# Nanobody design against UPF0223 protein H1Z91_10450

The target is UPF0223 protein H1Z91_10450 from Bacillota.

Target sequence: MQEYQYPLDLDWTTDEMVIVMKMWEDLERANEKGINNEAFLKTYQQFKTVVKSIGEEKRLGREFEKASGYSLYRTVQQAKKNPNKNLRMNG

Starting nanobody, numbered sequentially along the chain: QLQLVESGGGLVQAGGSLRLSCTASGSADFMGWFRQGPGKEREFVAVISTSSGRTYYVDSVKGRFTISRDNAKNTLYLQMNSLKSEDTAVYYCAAIRSGDDRITWYWGKGTRVTVSS

Structure prediction before any mutation:
Amino acid sequence: MQEYQYPLDLDWTTDEMVIVMKMWEDLERANEKGINNEAFLKTYQQFKTVVKSIGEEKRLGREFEKASGYSLYRTVQQAKKNPNKNLRMNG
Amino acid sequence: QLQLVESGGGLVQAGGSLRLSCTASGSADFMGWFRQGPGKEREFVAVISTSSGRTYYVDSVKGRFTISRDNAKNTLYLQMNSLKSEDTAVYYCAAIRSGDDRITWYWGKGTRVTVSS
């Protein structure tokens, strides 16, 4: 129901943009309906090939959290704790 | 192999509206519109996730363009309102299949939109 737009960088190639959009989509799944932790972490690894610096990752994560309410950092940490389970951050 | 066929381009006066269509021969993870204006590189316009239905737009078209999809027909639409001369471009339909190890892009041939003063 909330309307917001993903953070995008116009300097990204089209492949890089898709990789980053998939990260945001899977972060939404993790915080809404749930997602397999291994699949989520695989998406996160691809995202890191585009967003390589920790500083930039934190900036984008904060921008997304401001818009969506979903924390990339906290979600990644939860997924790492239980890699063989499905992740759902609503609780 | 995925085929994309665009239609709906044409000549329109500034302030007017057009609706672009793109029919896909199969499924994709994302579908979207890109455009290439005279003397410019191809730029992102809008994309929709076929699984979630969430849409994303470049800032310059936000509030004026609406991307949508008919799931039953594998048809993508772009409703373009309040058109400006800077919207003049060839508009390309795109579909993206994203696997574990690769992203495959499929492109239409494009449909021309000309916005006159």
């Amino acid at each position: 129901m909330q309307e917001y737009q993903y953070p995008l960088d116009l300097d990204w190639t089209t492949d890089e943009m898709v990789i980053v959009m998939k990260m945001w989509e899977d972060l939404e799944r993790a915080n809404e309906k749930g997602i397999n932790n291994e699949a989520f972490l695989k998406t996160y690894q691809q995202f890191k090939t585009v967003v390589k610096s920790i500083g930039e990752e934190k900036r984008l994560g904060r921008e997304f959290e401001k818009a969506s309410g979903y924390s990339l950092y906290r979600t990644v940490q939860q997924a790492k704790k239980n890699p063989n389970k499905n992740l759902r951050m609503n609780g | 192999q995925l085929q994309l066929v665009e239609s709906g381009g044409g000549l329109v006066q500034a302030g007017g509206s057009l609706r672009l269509s793109c029919t896909a021969s199969g499924s994709a993870d994302f579908m979207g519109w890109f455009r290439q204006g005279p003397g410019k590189e191809r730029e992102f316009v809008a994309v929709i996730s076929t699984s979630s239905g969430r849409t994303y737009y470049v800032d310059s078209v936000k509030g004026r363009f609406t991307i949508s999809r008919d799931n039953a027909k594998n048809t993508l639409y772009l409703q373009m309102n309040s058109l400006k001369s800077e919207d003049t471009a060839v508009y390309y339909c795109a579909a993206i299949r994203s696997g574990d190890d690769r992203i495959t892009w499929y492109w239409g041939k494009g449909t021309r939109v000309t916005v006159s003063s």

All structures and binding outcomes here are computed predictions, not measurements.

## The target's N-terminal loop and neighboring helix

In terms of binding the target, Ser49Val + Tyr56Thr is predicted to make the binder superior to the starting design. Binder position 49 trades a hydrogen bond to target Glu25 for packing against target Tyr6, while the smaller Thr56 leaves that ring and rests on target Leu8. Binder Ser51 also loses its bond to target Glu25. Valine may take over the ring that Tyr56 covered, and the pair becomes the running best.

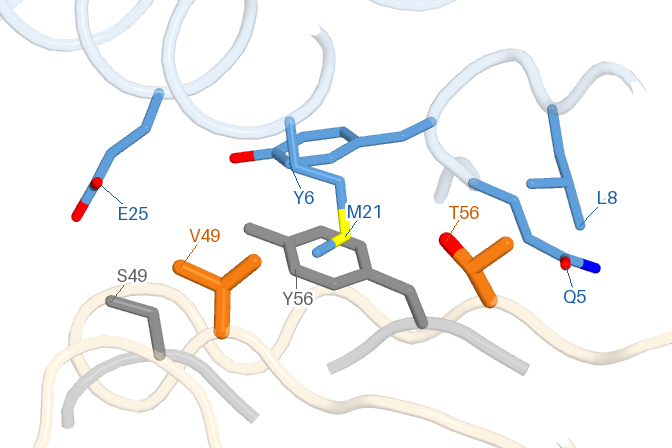
Ser49Val + Tyr56Thr, with old side chains gray, new ones orange, and target residues including Tyr6, Leu8 and Glu25 blue. These views use one predicted model apiece and draw its polar contacts as dashes; the text goes by what most predictions agree on, which may be fewer bonds.

Ser98Ala + Trp105Val is expected to be beneficial for binding, relative to the running best. Ala98 only grazes target Lys22, where serine packed. Val105 gives up tryptophan's packing on target Thr14 and Val18 and just brushes target Asp15. These thinner contacts do not explain the gain, but both mutations are kept.

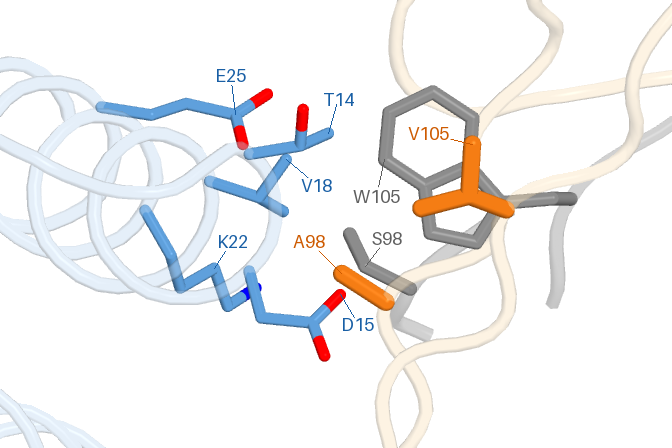
Ser98Ala + Trp105Val near target Thr14, Asp15, Val18 and Lys22.

The Arg54Met + Thr56Leu variant is modeled as a far worse binder than the running best and is dropped. It has no reliable placement on the target. In the running best, binder Arg54 lies against target Met1, Tyr4 and Tyr6, bonds to the backbone of target Gln2 and forms a salt bridge with target Glu28. Binder Thr56 there touches target Gln5 and Leu8 and bonds to the backbone of target Tyr6. Two nonpolar side chains probably cannot sustain this polar network.

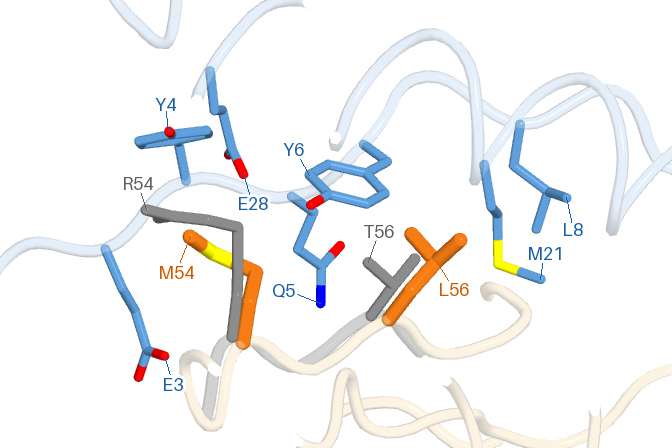
Arg54Met + Thr56Leu with target Tyr4, Gln5, Tyr6, Leu8 and Glu28.

## CDR3 and the helix around target Val18

Per the model, Ala98Trp + Thr104Glu probably boosts affinity. Trp98 packs against target Lys22, which alanine hardly reached, plausibly by laying its ring along the lysine's hydrocarbon stem. Binder position 104 has no lasting target contact before or after, though an indirect effect is possible. Both mutations carry forward.

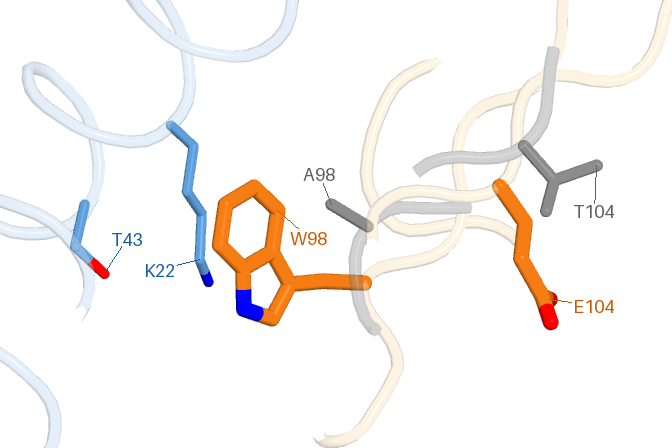
Ala98Trp + Thr104Glu with target Lys22 and Thr43.

The binder is next altered by Ile96Leu + Gly99Ser + Ile103Thr. Its predicted grip is thereby greatly tightened. Thr103 retains isoleucine's packing on target Val18 and Ile19 and adds packing and a hydrogen bond with target Asp15. Leu96 stays on target Val18, and binder position 99 remains without a steady partner. Elsewhere, binder Trp98 reaches target Gln46 and binder Val105 reaches target Thr14, while binder Phe30, Phe34 and Lys62 leave target Glu25, Thr14 and Gln5, respectively. Binder Asp29 comes near the like-charged target Glu25. Threonine's methyl and hydroxyl seem suited to a hydrophobic patch beside an acid, but the credit belongs to the set, which is kept.

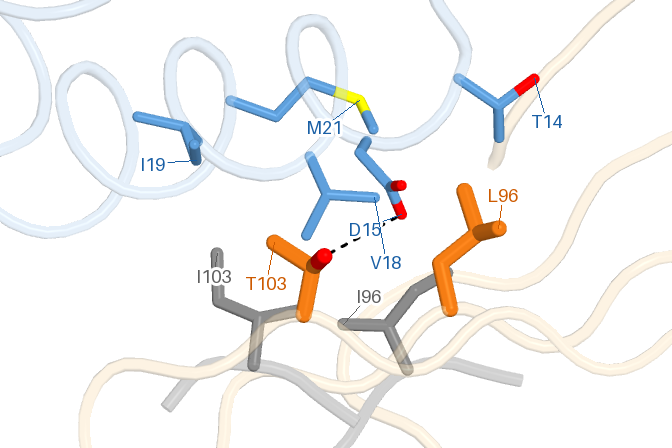
Ile96Leu + Ile103Thr with target Asp15, Val18 and Ile19.

If you make Phe30Tyr + Leu96Ile + Trp98Leu, predicted binding goes down sharply. Tyr30 keeps phenylalanine's packing on target Val18 and Met21 and gains a hydrogen bond to target Glu25, as binder Ser51 loses the one it had regained there. Ile96 still meets target Val18. Leu98 holds target Lys22 but not Ile19 or Gln46, and binder Phe44 leaves target Leu10. The new hydroxyl may merely displace an existing partner, though no single cause is isolated. The set is discarded.

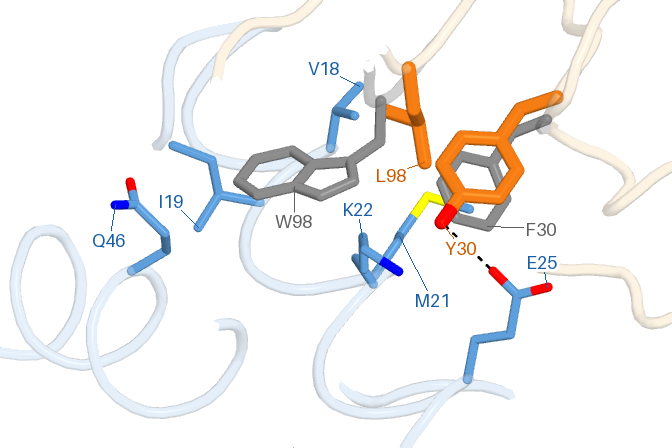
Phe30Tyr + Trp98Leu with target Val18, Met21, Lys22, Glu25 and Gln46.

## The surface around target Tyr6 and Met21

In terms of predicted binding, Val47Pro + Thr56Asp makes the binder far inferior to the running best, which stands. The model finds no trustworthy bound arrangement. Binder Val47 had packed on target Met21, and proline may distort its strand. Aspartate would bring a charge beside the nonpolar target Leu8, where Thr56 sat.

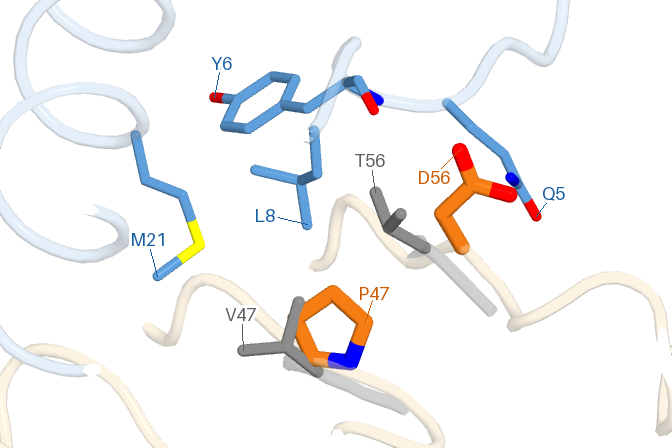
Val47Pro + Thr56Asp laid onto the earlier design's pose, with target Gln5, Tyr6, Leu8 and Met21.

Phe30Arg + Thr103Ile is expected to be highly detrimental to binding and is not kept. How the variant sits is uncertain. Arginine would put a charge where binder Phe30 covers target Val18 and Met21, and isoleucine lacks a hydroxyl to offer target Asp15. Either change could be costly.

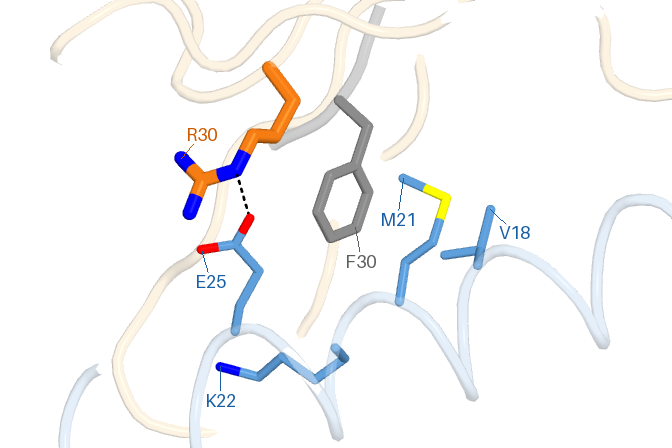
Phe30Arg with target Val18, Met21, Lys22 and Glu25.

The Val49Thr + Thr50Val + Thr56Tyr variant is computed to be a far worse binder than the running best. Thr49 only skims target Tyr6, where valine packed, and binder position 50 has no stable contact either way. Tyr56 packs on target Gln5 and Tyr6 and hydrogen-bonds to the latter, but loses target Leu8 and the bond to the target backbone. The bulky ring may seat this loop less well. None of the mutations is retained.

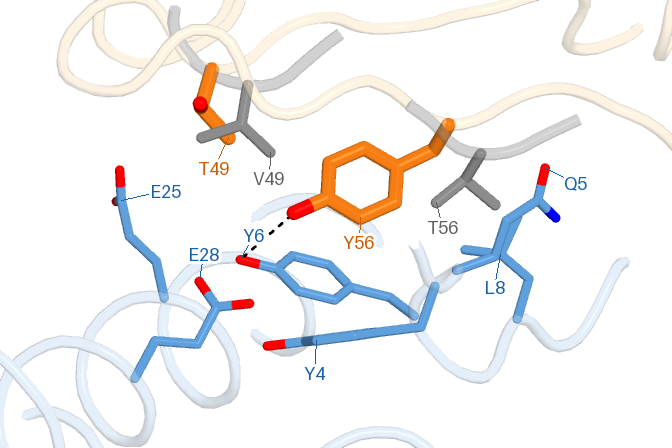
Val49Thr + Thr56Tyr with target Gln5, Tyr6, Leu8 and Glu25.

Per the model, Phe30Ile + Thr56Tyr + Thr103Ala lowers affinity severely, so the running best stays. No dependable complex emerges. The mutations remove the binder's ring over target Val18 and Met21, its small residue beside target Leu8 and its hydroxyl at target Asp15, and their effects cannot be separated.

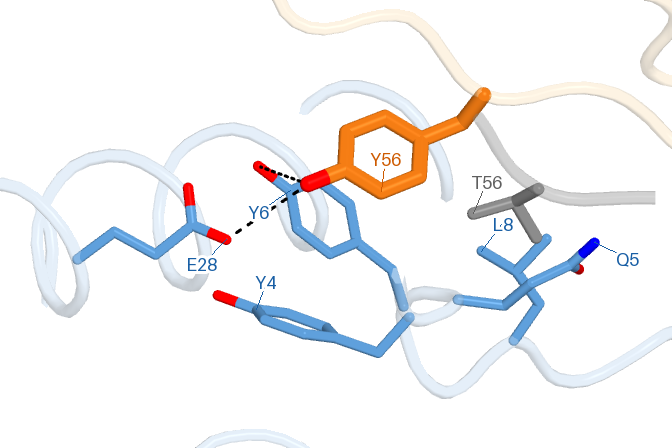
Thr56Tyr with target Tyr4, Gln5, Tyr6 and Leu8.

The binder is altered by Val49Pro + Thr56Ile. Its modeled grip is much loosened, and the pair is dropped. Pro49 scarcely reaches target Tyr6, and binder Phe30 slips off target Val18. Ile56 packs on target Gln5, Tyr6 and Leu8 but lacks threonine's bond to the target backbone. A similar branched shape may be insufficient, or proline may disturb the fold.

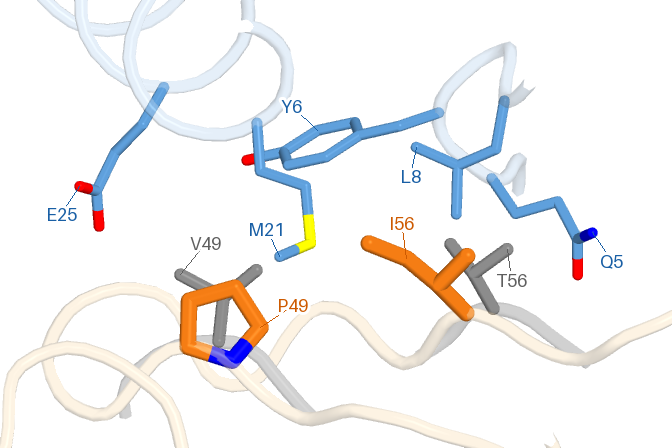
Val49Pro + Thr56Ile with target Gln5, Tyr6, Leu8 and Glu25.

## The charged rim and adjoining contacts

If you make Thr56Lys + Asp101Glu, predicted binding falls steeply. Lys56 preserves threonine's contacts, including the bond to the target backbone, but binder Arg54 shifts from target Tyr6 toward target Glu28 and Glu32. Glu101 still touches target Lys42, without aspartate's salt bridge. The longer side chains may upset the local geometry, and neither is kept.

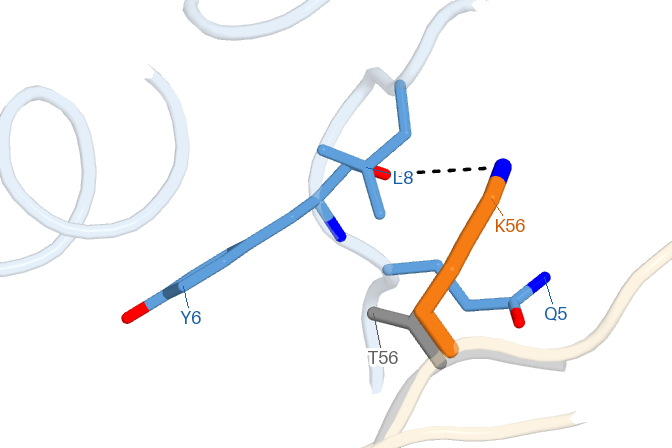
Thr56Lys with target Gln5, Tyr6 and Leu8.

In terms of predicted binding, Arg97Tyr + Asp101Pro leaves the binder on par with the running best and is not adopted. Binder position 97 only brushes target Val18 in either form. Pro101 abandons the salt bridge to target Lys42 and grazes target Gln46. That bridge thus seems dispensable, which casts suspicion on binder Lys56 in the previous trial.

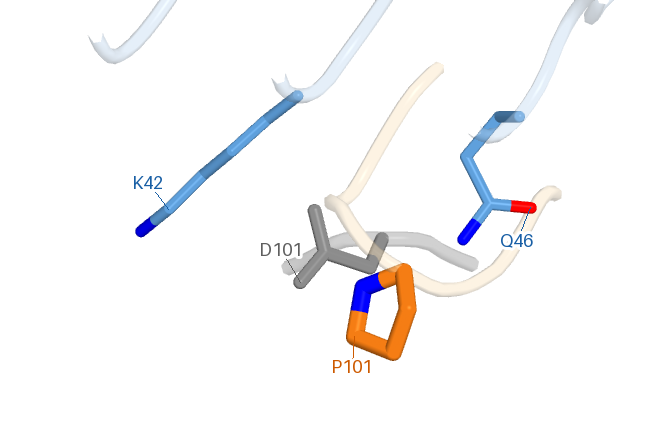
Asp101Pro with target Lys42 and Gln46.

Ser51Arg + Trp98Ala is expected to benefit binding and becomes the running best. Arg51 replaces serine's hydrogen bond to target Glu25 with a salt bridge, and packs on target Arg29 despite their like charges. Ala98 keeps target Lys22 but loses target Ile19 and Gln46. Binder Phe34 and Val49 gain packing on target Thr14 and Glu25, respectively, while binder Asp101 loses its salt bridge. The new charge pair may outweigh these losses.

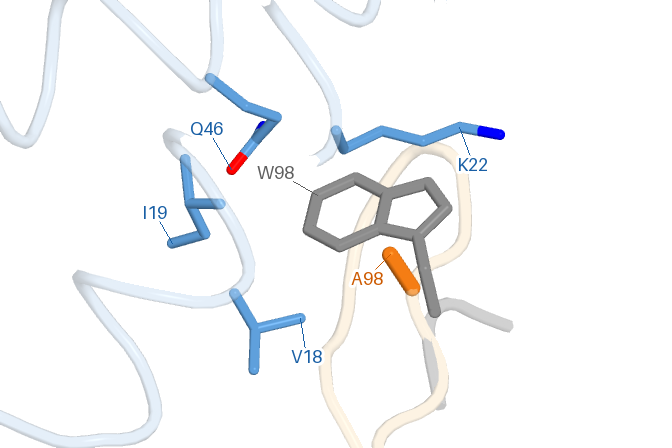
Trp98Ala with target Val18, Ile19, Lys22 and Gln46.

The Thr56Tyr + Thr103Ile variant is predicted to be a far worse binder and is discarded. Tyr56 again gives up target Leu8 and the bond to the backbone of target Tyr6, while binder Arg54 moves off target Gln2 and Tyr6 toward target Glu28 and Glu32. Ile103 packs on target Asp15, Val18 and Ile19 without threonine's hydrogen bond. Added bulk appears a poor substitute for these polar contacts.

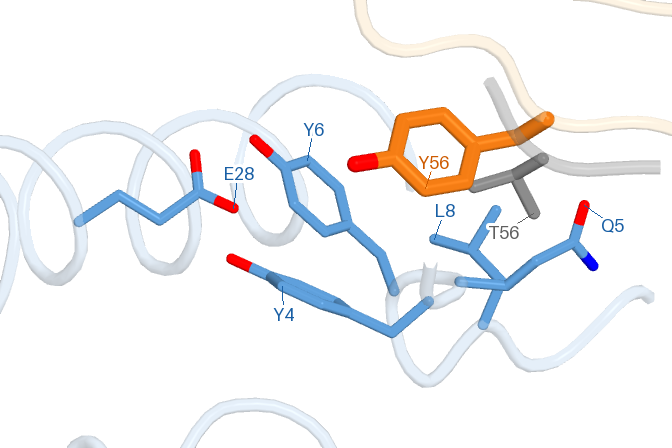
Thr56Tyr with target Gln5, Tyr6, Leu8 and Glu28.

Per the model, Asp29Gly + Asp100Ala probably leaves affinity about the same, and the running best is unchanged. Gly29 removes a negative charge near target Glu25. Ala100 still packs on target Lys42 but exchanges that salt bridge for a hydrogen bond from its own backbone to target Gln46. The effects may cancel, or each may be small.

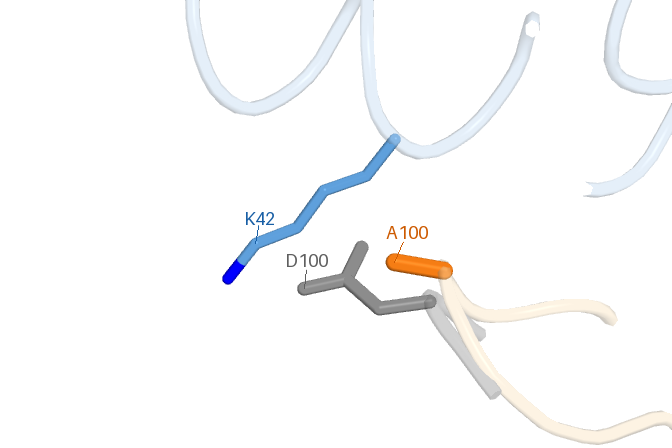
Asp100Ala with target Lys42.

## The whole interface

The overall best design carries Ser49Val + Ser51Arg + Tyr56Thr + Ile96Leu + Ser98Ala + Gly99Ser + Ile103Thr + Thr104Glu + Trp105Val. It is predicted to bind far better than the start, with a confidently modeled interface.

Final sequence: QLQLVESGGGLVQAGGSLRLSCTASGSADFMGWFRQGPGKEREFVAVIVTRSGRTTYVDSVKGRFTISRDNAKNTLYLQMNSLKSEDTAVYYCAALRASDDRTEVYWGKGTRVTVSS

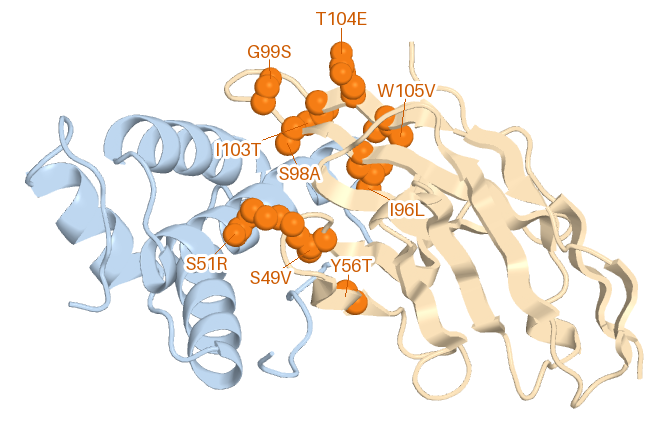
The final complex, with the target pale blue, the binder pale orange and side chains that differ from the start as orange spheres.

Along the target's N-terminal loop, the predictions favor a small polar threonine at binder position 56, valine at 49 against target Tyr6, and arginine at 54 linking the loop to target Glu28. On the helix, they favor hydrophobic binder residues Phe30, Val47 and Leu96 over target Val18 and Met21. Polar partners flank that patch: binder Thr103 for target Asp15 and binder Arg51 for target Glu25. Binder positions 98 and 105 do not appear to need large rings, and individual salt bridges to target Lys42 seem optional.

The predictions disfavor replacing binder Thr56, Thr103 or Phe30, and putting proline at binder position 47 or 49. Every trial combines mutations, so these preferences are inferred, with the most consistent evidence for keeping binder Thr56.